User: The target is a DUF3181 family protein from Anthocerotibacteraceae.

Target sequence: MNLRTRVETLAAALGQDVYLEIARWRLYLADAHLDVPLATQISLLMDDGLVSDAQIDAVLEHILVTLGDGNHQVPLAHFLPTNARRRLNQIVDEALVNHR

Starting minibinder: SLEKIYEKIEQYLEFLETFFDYLDEENLDEETKELKKEAEKLKKEFEENKEEDEEKLKKILEKLENILDKLAEKFFKSFQKNGFKLIKID

This is the structural model for those sequences.
């Protein structure tokens, strides 16, 4: 599977099932336009042959949600509830199986 | 129900405290500072009304929802109209 196809497949899965929790709202990564950025960074980890929880944590801390006033950026990790993180881990694990 | 209202108030107050802690204090505008003060006042009002006065709790919840809506408009503009949907996972 080439890199472009892997990113697209991963982004589709992440975008559909992983969500941000913003108070009384859930916002799926596809609707937040974070599906492709996240899939790209995780796909780069897969090329290095290791995808650990610590590496995923680092990716989630480095992808920034830019808030509408322009001067506030919050790591994606801060909006990701436990259930969504569990789903993220499952999707990555499934992608790793298919990569091999 | 009264229990559901109480739970939502607790959830919204917890979110607001965490959210304001993430914001860069140096770059808070006056509107955001006013919303933060209002949330702090509502937290005190909620704690002082541990009685199960449903009308008072409904007013607190309504004010918190208004604060949350203003914050969403201010900080999550791109998600405001069609991106803010409550979707259950379970």

All structures and binding outcomes here are computed, not measured.

How does swapping binder Leu23 to His and Ile87 to Met affect affinity?

Advisor: Predicted affinity falls short of the starting design, which remains the working design. Leu23 rests against target His72, and Ile87 against target Tyr28. The variant cannot be placed reliably, so neither loop swap can be singled out.

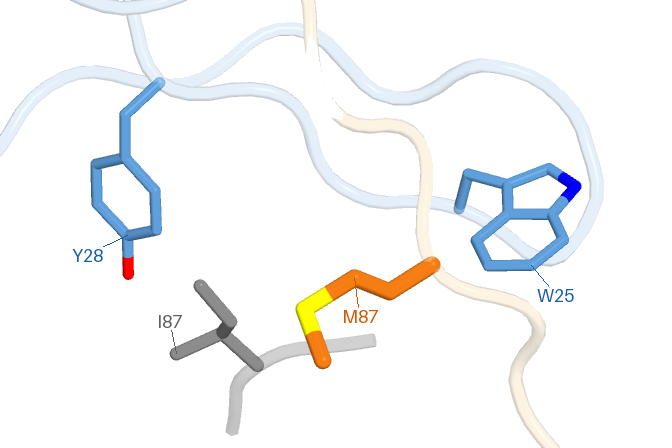
Ile87 to Met on the earlier pose, with the old side chain gray, the new orange, and target Trp25 and Tyr28 blue. Dashes in these pictures mark polar contacts in a single prediction; the discussion ignores those that don't recur across predictions.

User: Is binding preserved, improved or reduced following Glu38 to Lys?

Advisor: Preserved, in the prediction. Neither side chain holds a target contact from this spot in helix 2, which probably explains why reversing the charge matters little. The swap is not kept.

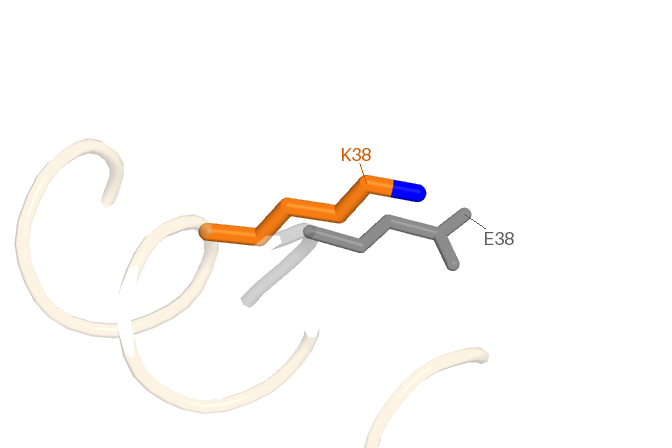
Glu38 to Lys, with no target residue close enough to draw.

User: Tag Phe19 to Tyr: better, worse or tie?

Advisor: Worse, as modelled. Phe19, in helix 1, lies against target Leu67, while the tyrosine variant has no dependable pose. The added hydroxyl may be costly to bury beside a nonpolar side chain.

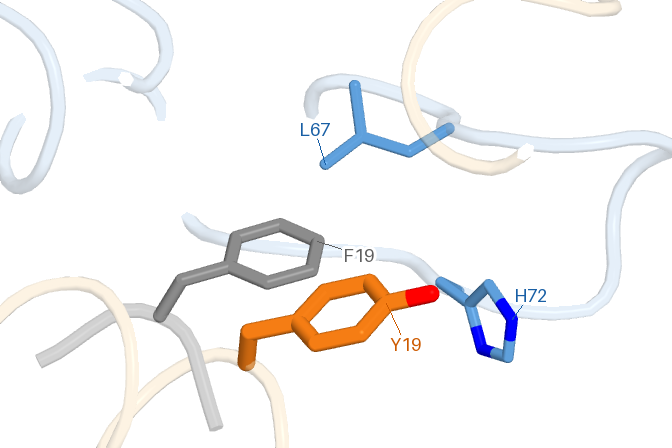
Phe19 to Tyr beside target Leu67 and His72.

User: Does Ile87 to Gln strengthen, weaken or preserve binding?

Advisor: Preserves it, by this estimate. Glutamine still touches target Tyr28, and a backbone hydrogen bond forms with target Arg26, without clear benefit. This loop position apparently tolerates a polar side chain. The working design keeps isoleucine.

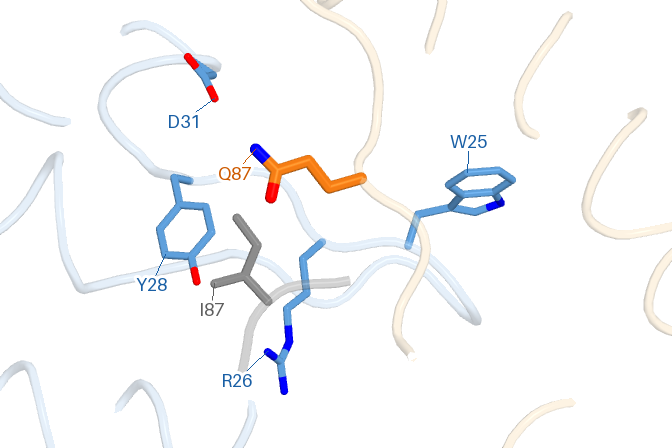
Ile87 to Gln, overlaid on the new pose near target Arg26 and Tyr28.

User: Would Leu68 to Phe with Phe84 to Tyr be a step backward?

Advisor: Yes, predicted binding worsens. Leu68, in helix 3, meets target Ala23, and loop residue Phe84 meets target Trp25. Both replacements are larger and might crowd the interface, but the variant's placement is too uncertain to tell.

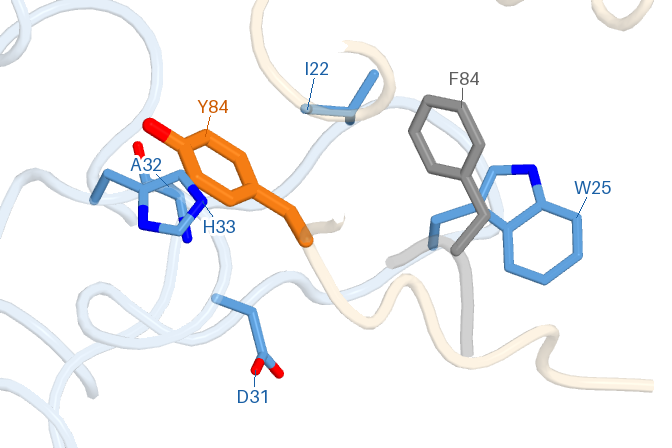
Phe84 to Tyr on the earlier pose, near target Trp25, Asp31 and His33.

User: Give a verdict on Lys74 to Ala with Phe76 to Tyr: tighter, looser or the same?

Advisor: Looser, by prediction. In helix 3, Lys74 only grazes target Gly68, whereas Phe76 nestles among target Ile22, Leu67 and Phe79. No reliable pose emerges. A hydroxyl in that greasy patch is a plausible cause, though neither swap is tested alone.

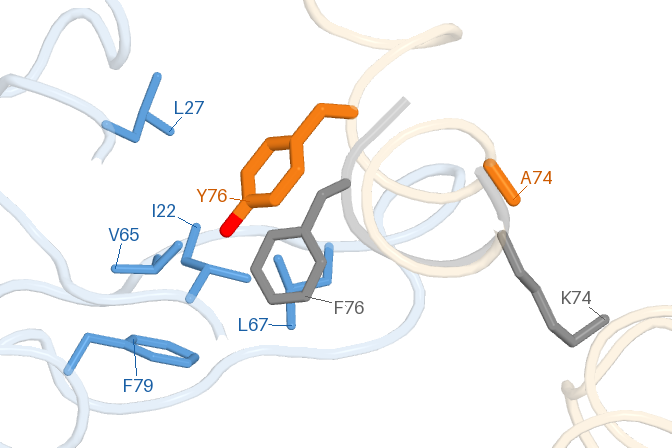
Phe76 to Tyr and Lys74 to Ala, with target Ile22, Leu67 and Phe79.

User: How does Glu65 to Asp with Phe84 to His compare with the working design?

Advisor: It matches closely in predicted affinity and is not adopted. Asp65, in helix 3, retains glutamate's salt bridge to target Arg24. His84 trades contact with target Trp25 for hydrogen bonds to target His33 and the Asp31 backbone, perhaps an even exchange.

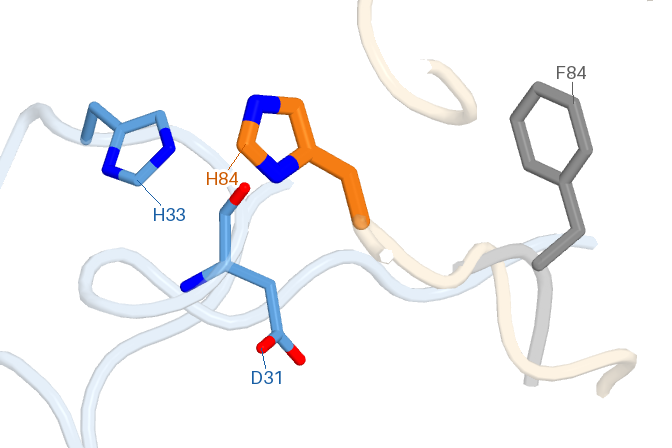
Phe84 to His, overlaid on the new pose near target Asp31 and His33.

User: Is binding preserved, improved or reduced after Leu23 to Asn and Gly83 to Ser?

Advisor: Reduced, as computed. Leu23 leans on target His72, and loop residue Gly83 brushes target Leu27; their replacements' contacts are uncertain. Both rounds making position 23 more polar lose, suggesting a nonpolar preference, though each includes another swap.

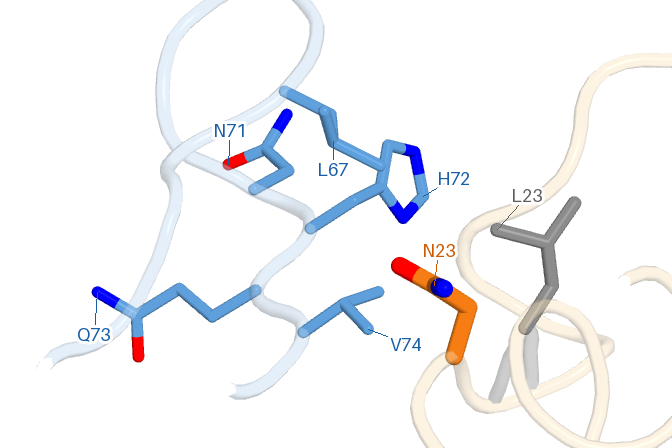
Leu23 to Asn near target Leu67, His72 and Val74.

User: Better, worse or tie for Gln80 to Ser with Leu86 to Met?

Advisor: Better, in the prediction, and both enter the working design. Leu86 only skims target Arg24 and Trp25, while Met86 settles against target Trp25 and Leu27, perhaps because its flexible chain reaches farther from the loop. Binder Phe19 also gains target Val74. Position 80, in helix 3, has no steady contact either way, but its contribution cannot be excluded.

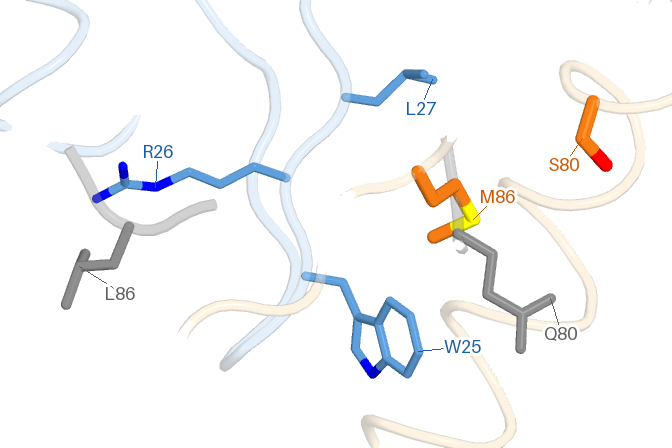
Leu86 to Met and Gln80 to Ser, overlaid on the new pose with target Trp25 and Leu27.

User: What is your estimate for Tyr22 to His with Phe76 to Arg?

Advisor: The pair weakens predicted binding. Tyr22, in helix 1, covers target Val74, Pro75 and His78, while Phe76 now touches target Ile22, Leu27 and Phe79. The variant finds no convincing pose. Burying arginine's charge, shrinking the ring at 22, or both could be responsible.

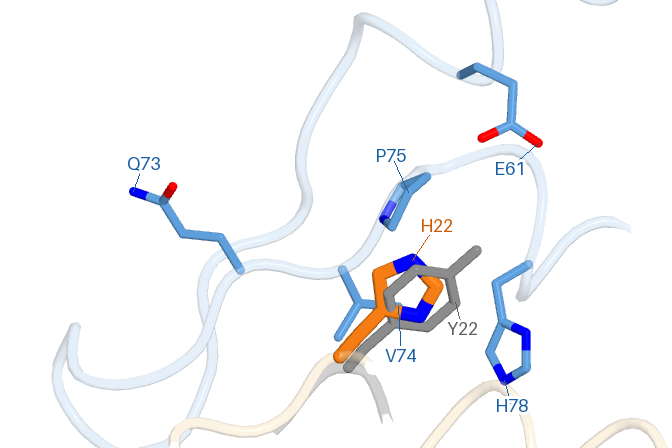
Tyr22 to His near target Val74, Pro75 and His78.

User: Would Thr18 to Ser with Phe84 to Lys be a step backward?

Advisor: Yes, modelled binding worsens. In helix 1, Ser18 hydrogen-bonds to target His78 where threonine packs against it. Lys84 gives up phenylalanine's current contacts with target Leu27 and Asp31. Binder Ile89 gains target Glu21, but binder Asp24 and Ala72 lose target His72 and Trp25, respectively. The losses seem to outweigh the gains.

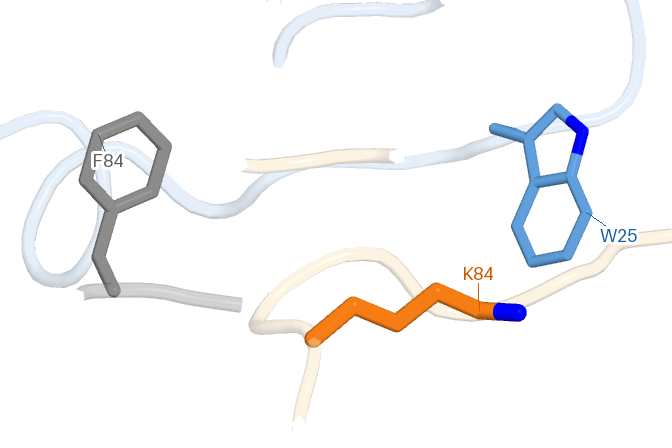
Phe84 to Lys, overlaid on the new pose with target Trp25.

User: Tighter, looser or the same with Phe75 to His and Lys88 to Arg?

Advisor: Far looser, by prediction. Phe75, in helix 3, contacts target Leu67 and Gly68; loop residue Lys88 lies on target Trp25, near the like-charged Arg24. The variant has no trustworthy placement. Histidine may be too polar here, and arginine would leave the repulsion unrelieved.

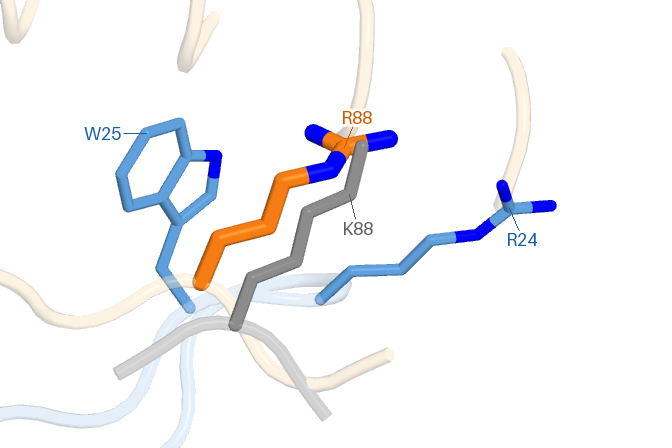
Lys88 to Arg beside target Arg24 and Trp25.

User: How does Phe75 to Val with Ile87 to Gln compare?

Advisor: It far outperforms the working design in predicted affinity, and both swaps are kept. Val75 retains target Leu67 and exchanges Gly68 for Ile22 and Phe79. Binder Phe76 leaves target Phe79 and gains Trp25 and Arg26, while binder Phe79 gains target Leu20. Gln87 keeps isoleucine's contacts and ties when tried alone earlier, so valine probably drives the gain, perhaps by letting helix 3 seat more snugly.

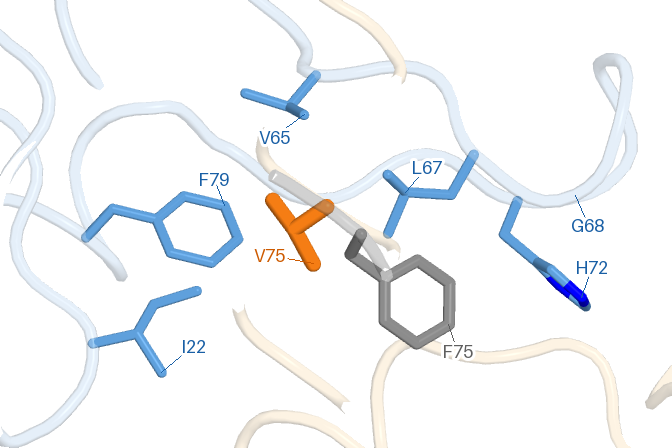
Phe75 to Val among target Ile22, Leu67 and Phe79.

User: Is binding preserved, improved or reduced following Thr18 to Tyr?

Advisor: Greatly reduced, as computed. Thr18 sits against target His78, and with tyrosine the pose becomes uncertain. There is probably too little room for the ring.

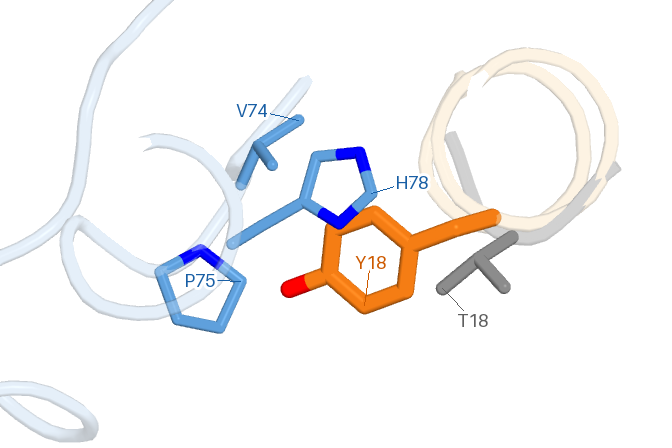
Thr18 to Tyr on the earlier pose, near target Val74, Pro75 and His78.

User: Tag Asn27 to Lys: better, worse or tie?

Advisor: Better, as modelled, so it joins the working design. This loop position keeps touching target Asn71 but loses a backbone hydrogen bond with target His72. The contacts do not explain the gain.

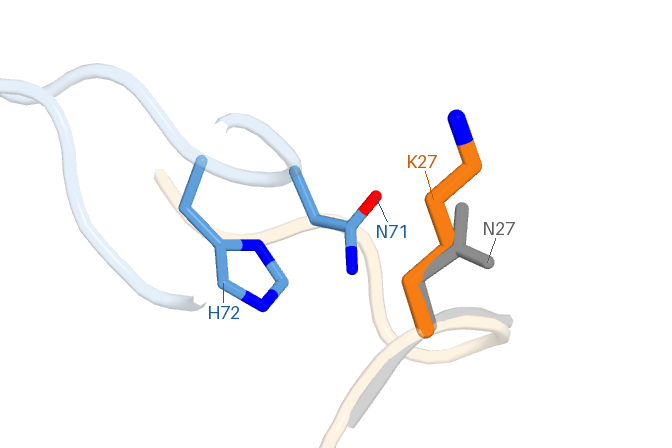
Asn27 to Lys beside target Asn71 and His72.

User: Does Phe15 to Leu with Leu71 to Val strengthen, weaken or preserve binding?

Advisor: Weakens it greatly, by this estimate. Phe15, in helix 1, spans target Ile22, His78 and Phe79, while Leu71, in helix 3, scarcely reaches that Ile22. The variant cannot be positioned with confidence. Shrinking both side chains may leave the patch underfilled.

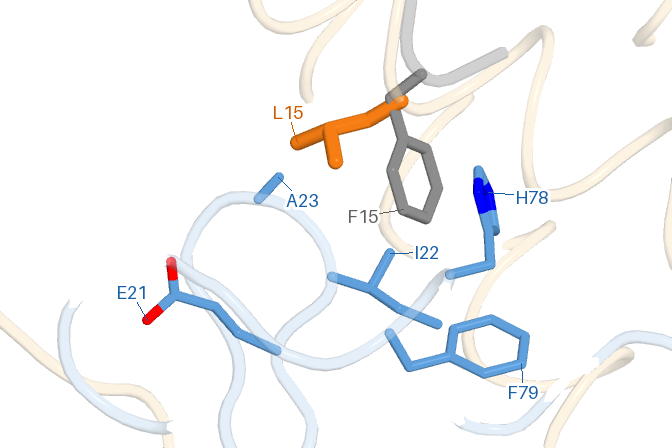
Phe15 to Leu on the earlier pose, near target Ile22, His78 and Phe79.

User: Would swapping binder Phe79 to Ile and Lys81 to Gly be a step backward?

Advisor: No, a predicted step forward, and both are kept. Ile79, in helix 3, holds target Leu27, Ala32 and Val65, dropping Leu20 and Leu34 for Leu67. Position 81 has no steady contact before or after, but binder Ser80 gains a backbone hydrogen bond with target His33. Isoleucine may fit better, or glycine may ease the turn out of the helix.

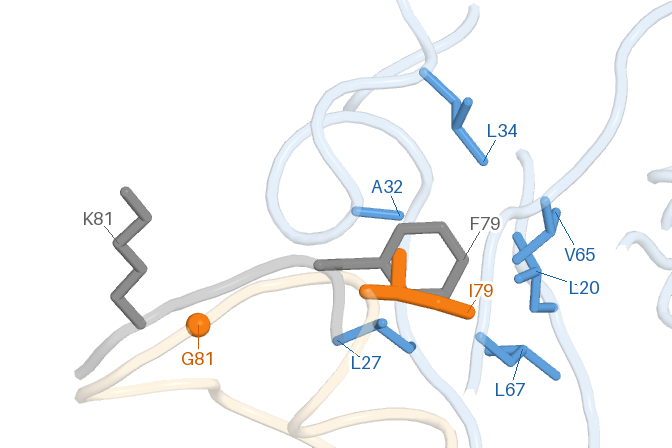
Phe79 to Ile and Lys81 to Gly, with target Leu27, Ala32, Val65 and Leu67.

User: Which design is best overall, and what does this target want?

Advisor: The best predicted design is: SLEKIYEKIEQYLEFLETFFDYLDEEKLDEETKELKKEAEKLKKEFEENKEEDEEKLKKILEKLENILDKLAEKVFKSISGNGFKMQKID

It carries Asn27 to Lys, Phe75 to Val, Phe79 to Ile, Gln80 to Ser, Lys81 to Gly, Leu86 to Met and Ile87 to Gln. Its interface is confidently modelled, and it is predicted to bind far better than the start.

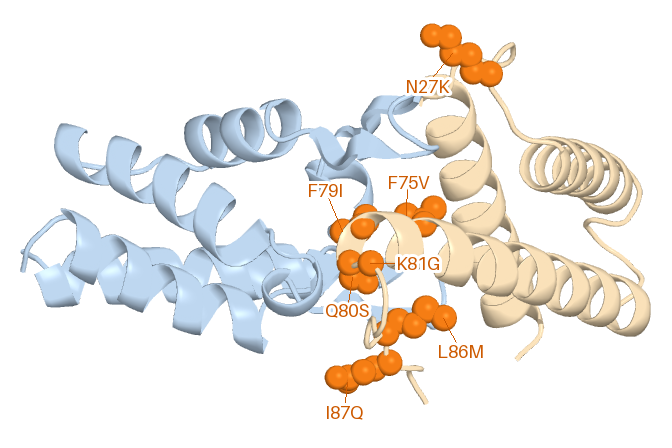
The final complex, target pale blue and binder pale orange, with changed side chains as orange spheres.

The predictions favor a nonpolar core over target Ile22, Leu27, Leu67 and Phe79, with phenylalanine at binder positions 15, 19 and 76 and smaller branched side chains at 75 and 79. Around it, they favor binder Tyr22 and a compact Thr18 against target His78, Leu23 against target His72, and Met86 against target Trp25. Acidic side chains at 65 and 69 pair with target Arg24, while the binder backbone at 87 and 89 bonds to target Arg26 and Arg24.

They disfavor a hydroxyl on the ring at 19 and bulk at 18. Less certainly, because the swaps come paired, they also disfavor a smaller residue at 15 and polar or charged groups at 23, 75 and 76.